Client: How does this nanobody sit on its target, a Hermansky-Pudlak syndrome 5 protein sequence from Entelegynae spiders?

Target: MATGGICPPRISYILAELEDVDAVFAPIKTASRVKYTCFDVSRHYVVFGTNAGGVIFLQNDTLSYIKTVTAKEGPVCQVALSPDENVVAFATR

Starting nanobody: QVQLVESGGGLVQAGGSLRLSCAASGFTVSSYNMHWYRQAPGKEREWVAAISASDGKTHYADSVKGRFTISRDNAKNTVYLQMNSLKPEDTAVYYCNVISFSRDGDIDIYWGQGTQVTVSA

Co-folded model of the target and the binder:
Amino acid sequence: MATGGICPPRISYILAELEDVDAVFAPIKTASRVKYTCFDVSRHYVVFGTNAGGVIFLQNDTLSYIKTVTAKEGPVCQVALSPDENVVAFATR
Amino acid sequence: QVQLVESGGGLVQAGGSLRLSCAASGFTVSSYNMHWYRQAPGKEREWVAAISASDGKTHYADSVKGRFTISRDNAKNTVYLQMNSLKPEDTAVYYCNVISFSRDGDIDIYWGQGTQVTVSA
Repeated sequence: MATGGICPPRISYILAELEDVDAVFAPIKTASRVKYTCFDVSRHYVVFGTNAGGVIFLQNDTLSYIKTVTAKEGPVCQVALSPDENVVAFATR
Repeated sequence: QVQLVESGGGLVQAGGSLRLSCAASGFTVSSYNMHWYRQAPGKEREWVAAISASDGKTHYADSVKGRFTISRDNAKNTVYLQMNSLKPEDTAVYYCNVISFSRDGDIDIYWGQGTQVTVSA
């Protein structure tokens, strides 16, 4: 059951292999602002699910930006990295 | 309004040195982790260096460790990248970056417009 304010009744799960994700996203040339709704931490990554439908990846030790994976189905409400860090799962509204 | 402006790029011979500057406005550089990135033609943007807000520790990509030094001047609100022993493979547009997290849950990502560094053989 989705929560009353964070995850809607319908949840879509998207799996993406990190090596297969196109690292050439539309490069951020200027400012962007999103709100994060969820996050996960692994050995090498901190990942944020955002209300803009993306998952932001940062390097764990430096908090440097790595990439954003876009979930085209809507705001992200859950995110999880696989134990081997090869796959990210995220639920969207 | 947050703005990052890189400068100091140019053409230099291999073995030479350059110092890049990232002038920041709209926030205090000492309050945030600051980063340098670079992008060579046809390649993905890659992280180069970071300076930590909390303790000032510096971090470097393996490819530049020992040759590049990140630093900041809080009075000028400016971050620097001192690049020594330059190689042709250091040729790229260099970008300054900051990510801020607010207590409202906002993530703000800012990039400068970049400064070109060209290292001739």

Consultant: All structures and binding effects here are computed, not measured, and numbering is sequential along each chain. The binder's CDR3 pairs backbone to backbone with the target strand from Ser32 to Tyr36, while its aspartates meet target Arg33 and Lys35. CDR1, CDR2 and framework residues cover the target loop from Thr62 to Tyr65. This design is our first parent sequence.

Client: Do Asp108Pro and Ile109Leu push affinity up or down?

Consultant: Sharply down, the prediction says. In the parent, Asp108 forms a salt bridge with target Arg33 and Ile109 rests against target Tyr65. The variant has no reliable pose. Proline removes the charge and may distort the strand pairing.

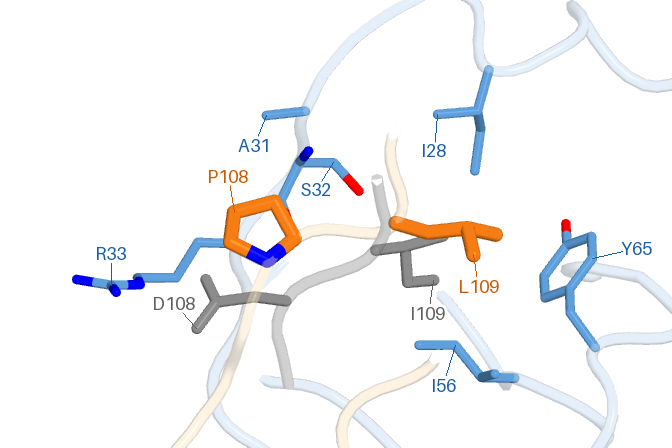
Asp108Pro and Ile109Leu on the parent's pose near target Arg33 and Tyr65, with old side chains gray, new ones orange and target residues blue. Here and below, any dashes link polar atoms that lie close in one sampled model; a bond that most other predictions lack is treated as absent in the text.

Client: Do Asp104Phe and Ile107Leu undermine what the parent does well?

Consultant: Yes, predicted binding falls, and the placement becomes uncertain. Asp104 hydrogen-bonds through its backbone to target Lys35, and Ile107 nestles against target Tyr36 and Phe48. Losing a negative charge near lysine could matter, as could losing isoleucine's strand-friendly branching.

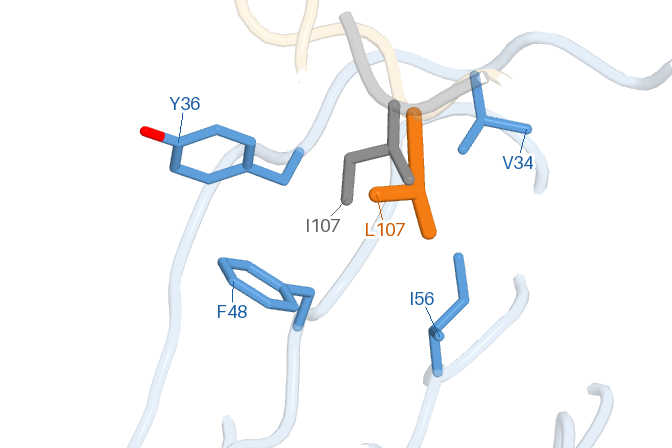
Ile107Leu on the parent's pose, beside target Tyr36 and Phe48.

Client: Is binding gained or reduced with Phe101Leu and Tyr110Asp?

Consultant: Greatly reduced in the model, with no dependable pose. Phe101 lies against target Phe48 and Leu58, and Tyr110 against target Ala31. Both rings give way to smaller groups, probably leaving less nonpolar surface buried.

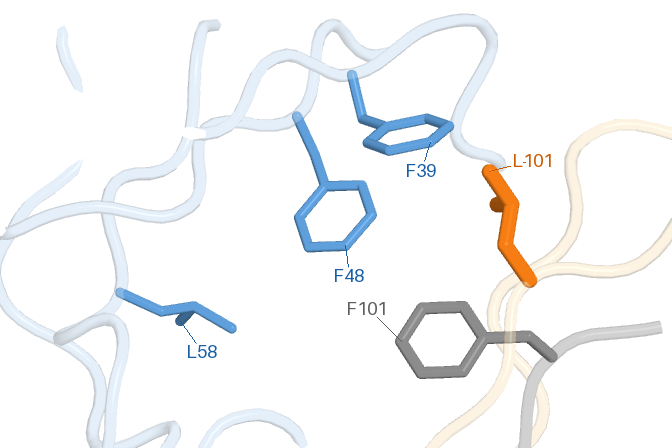
Phe101Leu near target Phe48 and Leu58.

Client: Tell me whether Asp106Asn with Ile107Tyr raises, lowers or preserves binding.

Consultant: It lowers predicted binding steeply. Asparagine cannot reproduce Asp106's salt bridges to target Arg33 and Lys35, and tyrosine may crowd the space beside target Phe48. No trustworthy pose emerges to check either idea.

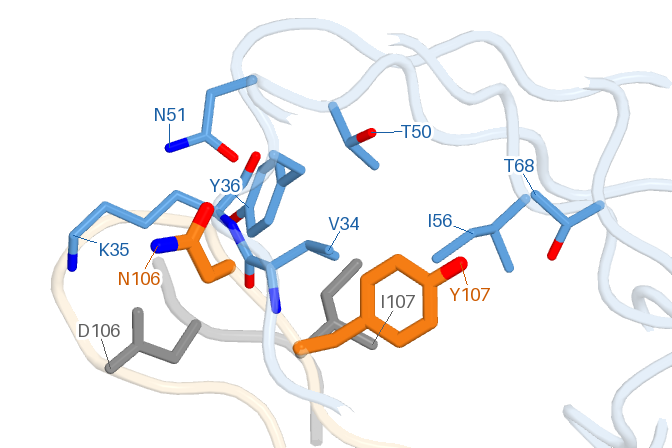
Asp106Asn and Ile107Tyr on the parent's pose, near target Lys35, Tyr36 and Ile56.

Client: Which way do Ile107Ser and Tyr110Leu move affinity?

Consultant: Down, by prediction, and the pose is unresolved. Small, polar serine would cover target Tyr36 and Phe48 poorly, though replacing the ring over target Ala31 may contribute.

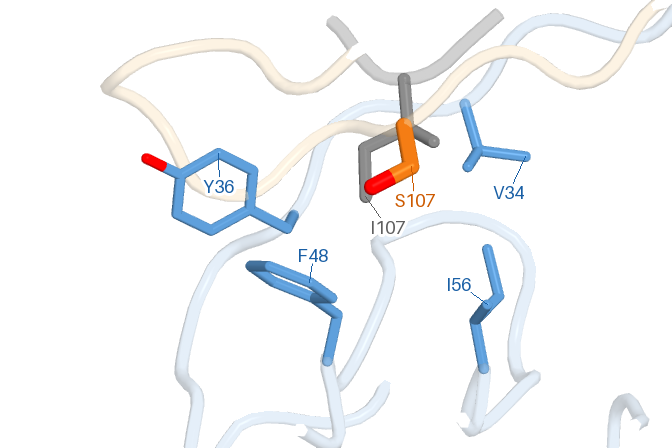
Ile107Ser on the parent's pose, facing target Tyr36 and Phe48.

Client: Do Gly105Phe and Asp108Gly undercut the parent?

Consultant: Yes, badly, according to the model, which finds no convincing placement. Gly105 pairs with target Tyr36 through the backbone, which phenylalanine could in principle still do. Glycine at 108 forfeits the salt bridge to target Arg33 and may loosen the strand.

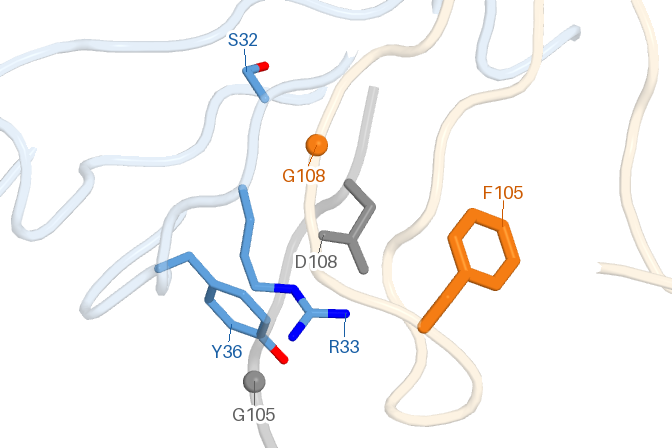
Gly105Phe and Asp108Gly on the parent's pose, with target Arg33 and Tyr36.

Client: Is binding gained or reduced with Ile99Val and Gly105Arg?

Consultant: Neither; predicted binding is about unchanged, but the binder sits differently. Position 99 leaves target Tyr65 for Ala80. Position 105 leaves target Tyr36, its arginine forming a salt bridge with target Glu17 and touching Val87. The parent sequence stays.

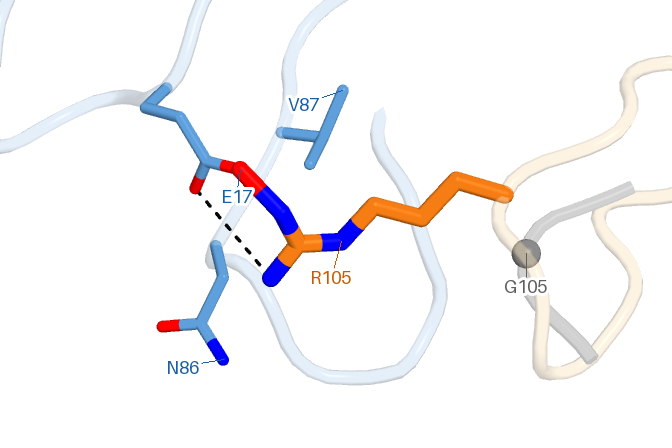
Gly105Arg near target Glu17 and Val87, with the parent laid onto the variant's pose.

Client: Does Gly105Val with Ile107Asp raise, lower or preserve binding?

Consultant: It lowers it markedly in the prediction, leaving no credible pose. Both positions pair with the target strand, and aspartate would put a charge against target Phe48, where burial is probably costly.

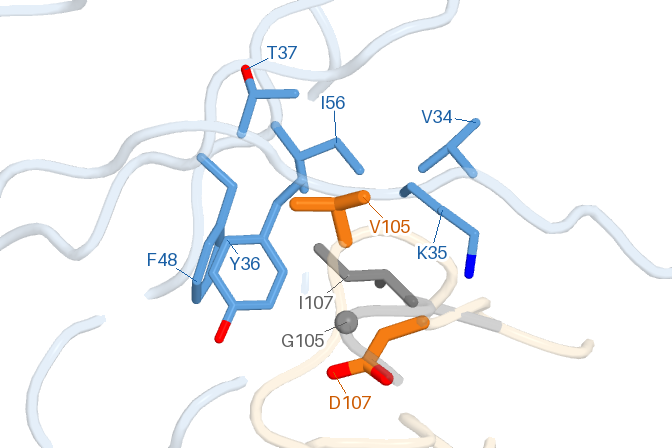
Gly105Val and Ile107Asp on the parent's pose, near target Val34, Tyr36 and Phe48.

Client: What's your view of Asp108Trp and Ile109Arg: up or down?

Consultant: Far down, as computed, with the position in doubt. An acid paired with target Arg33 disappears, and a positive charge replaces the hydrocarbon against target Tyr65. Both plausibly suit this basic, partly greasy site poorly.

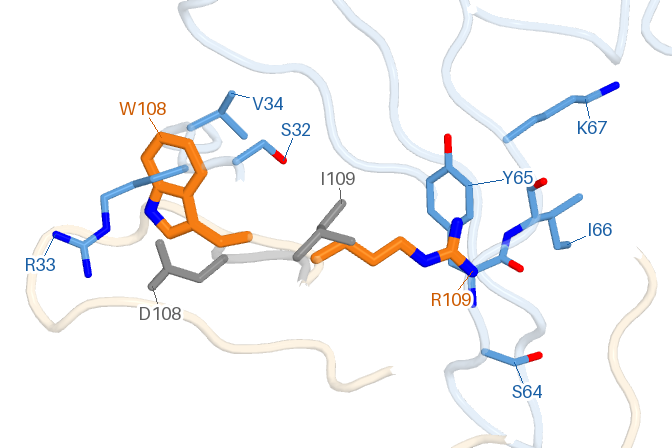
Asp108Trp and Ile109Arg on the parent's pose, near target Arg33 and Tyr65.

Client: Do Phe101Trp and Ile107Trp undermine the parent?

Consultant: No, the variant is predicted to keep pace, in another pose. Both positions leave target Phe48. Trp101 hydrogen-bonds to target Leu81's backbone and touches Pro83, while Trp107 lies along target Gln78 to Ala80 and Ala89 to Ala91. That says little for tryptophan at the original site, and neither change is kept.

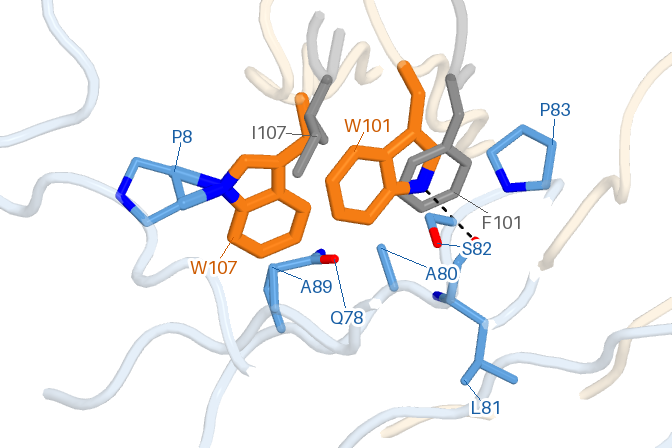
Phe101Trp and Ile107Trp near target Ala80, Leu81 and Ala89, with the parent laid onto the variant's pose.

Client: Is binding gained or reduced with Asp104Leu and Ile109Leu?

Consultant: Heavily reduced, the model suggests, and no pose is secure. An acid near target Lys35 goes, and leucine may fit target Tyr65 less well than isoleucine. The two effects can't be separated.

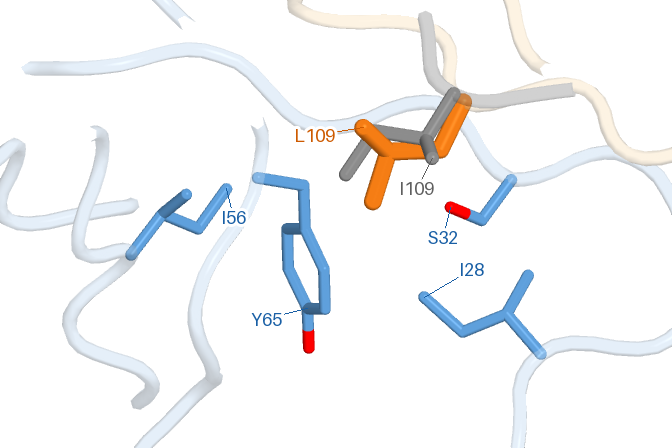
Ile109Leu on the parent's pose, beside target Ile28 and Tyr65.

Client: Say whether Ile107Lys with Ile109Gln raises, lowers or preserves binding.

Consultant: It lowers expected binding drastically, without a settled pose. The parent's isoleucines pair with target Val34 and Ser32 while covering aromatic rings. Polar replacements probably cover them poorly.

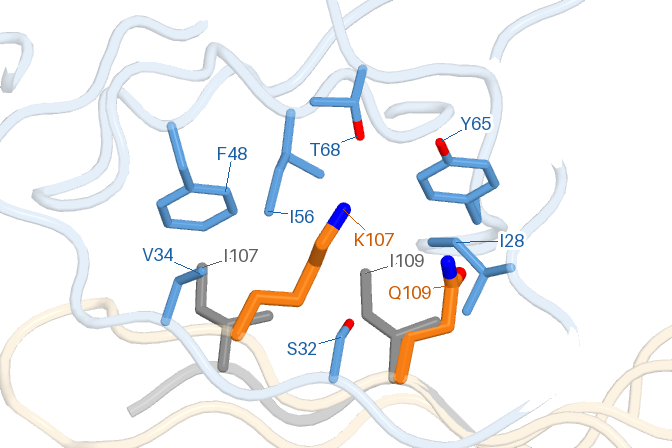
Ile107Lys and Ile109Gln on the parent's pose, near target Phe48 and Tyr65.

Client: Do Asp106Glu and Ile109Gly send affinity up or down?

Consultant: A long way down in the prediction, and the placement is unclear. Glutamate keeps the charge facing target Arg33 and Lys35, though with longer reach. Glycine leaves nothing to cover target Tyr65, which I suspect matters more.

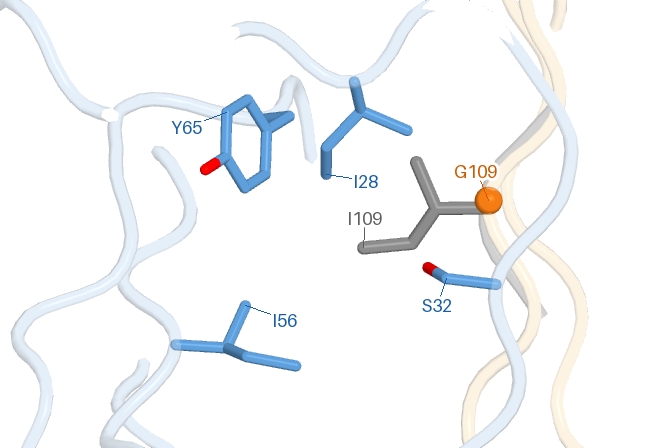
Ile109Gly on the parent's pose, near target Ser32 and Tyr65.

Client: Do Ala50Leu and Ile99Tyr undermine the parent?

Consultant: Yes, severely, as modelled, with no firm pose. Ala50 already touches target Thr62, and Ile99 target Tyr65, so larger side chains may not fit.

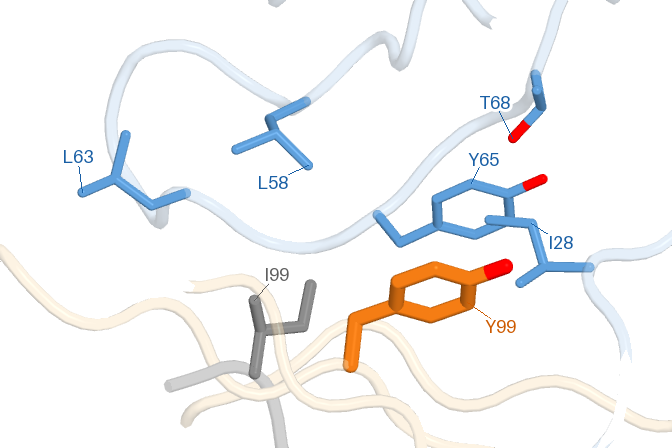
Ile99Tyr near target Leu63 and Tyr65.

Client: Is binding gained or reduced with Ser52Ile and Ser54Arg?

Consultant: Gained, by prediction. Neither serine has a lasting target contact, nor does Arg54, but Ile52 now rests against target Thr62. Binder Trp47 trades that threonine for target Gln59, and both it and binder His35 gain hydrogen bonds to target Ser64. A snugger fit around this loop may explain the gain, though neither change is tested alone. Both enter the parent sequence.

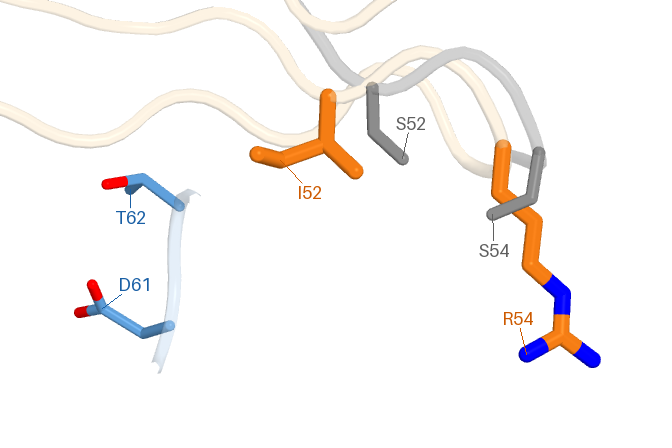
Ser52Ile and Ser54Arg near target Asp61 and Thr62.

Client: Does Arg103Asp with Gly105Arg raise, lower or preserve binding?

Consultant: It raises predicted binding. Arg105 keeps the backbone pairing with target Tyr36 and now also leans against that residue. Position 103 makes no persistent contact before or after, although an acid may suit the basic strand. Gly105Arg accompanies a different pose when paired with Ile99Val, so context seems to matter. Both changes are carried forward.

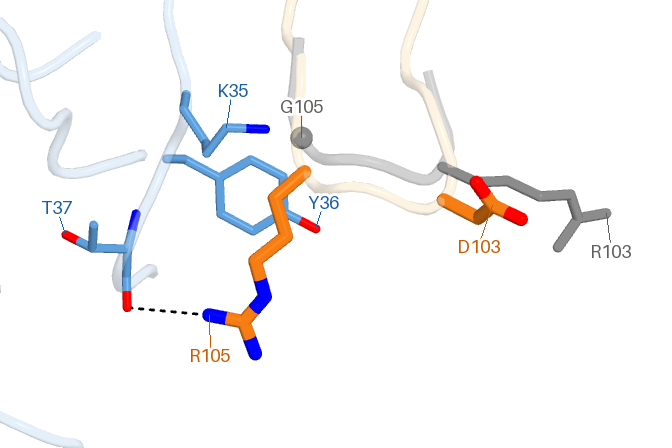
Arg103Asp and Gly105Arg near target Lys35 and Tyr36.

Client: Do Asp106Ser and Tyr110Glu push affinity up or down?

Consultant: Steeply down, the model says, and it cannot place the binder reliably. Serine gives up Asp106's salt bridge to target Lys35, and glutamate replaces the ring against target Ala31. Either loss could be responsible.

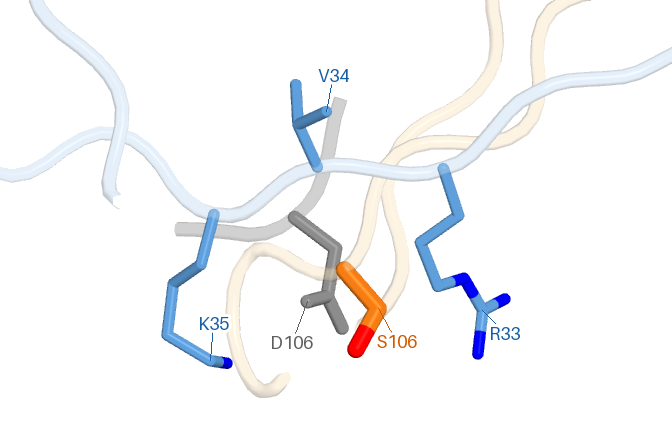
Asp106Ser on the parent's pose, beside target Arg33 and Lys35.

Client: Which design comes out best overall?

Consultant: The one carrying Ser52Ile, Ser54Arg, Arg103Asp and Gly105Arg. It is predicted to bind far better than the start, with a confidently modelled interface.

Final nanobody: QVQLVESGGGLVQAGGSLRLSCAASGFTVSSYNMHWYRQAPGKEREWVAAIIARDGKTHYADSVKGRFTISRDNAKNTVYLQMNSLKPEDTAVYYCNVISFSDDRDIDIYWGQGTQVTVSA

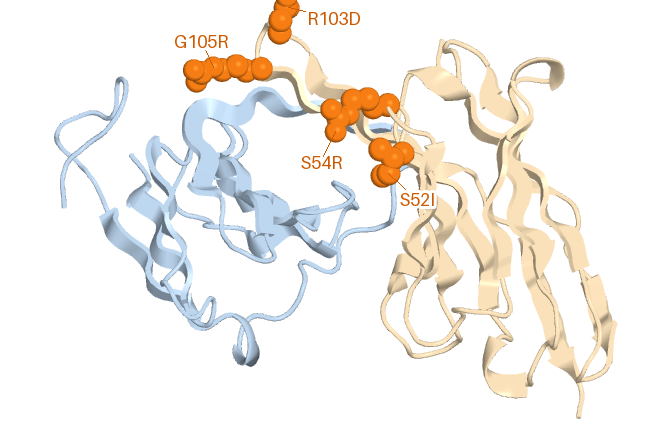
The final complex, target pale blue and binder pale orange, with changed side chains as orange spheres.

Client: So what does this target want from a binder?

Consultant: The predictions favor a CDR3 that pairs with target Ser32, Val34 and Tyr36. Binder positions 104, 106 and 108 suit aspartate, facing target Lys35 and Arg33. Positions 99, 107 and 109 suit isoleucine and 101 phenylalanine, covering target Tyr36, Phe48, Leu58 and Tyr65, with Tyr110 over target Ala31. Binder His35, Tyr37 and Trp47 supply hydrogen bonds at target Ser64 and Tyr65, and Trp111 adds aromatic cover.

The predicted gains accompany new contacts around that core: Ile52 against target Thr62 and Arg105 against target Tyr36. The models argue against removing those aspartates, making the isoleucines polar, or enlarging positions 50 and 99 together. Since every variant carries paired changes, each single-residue preference remains an inference.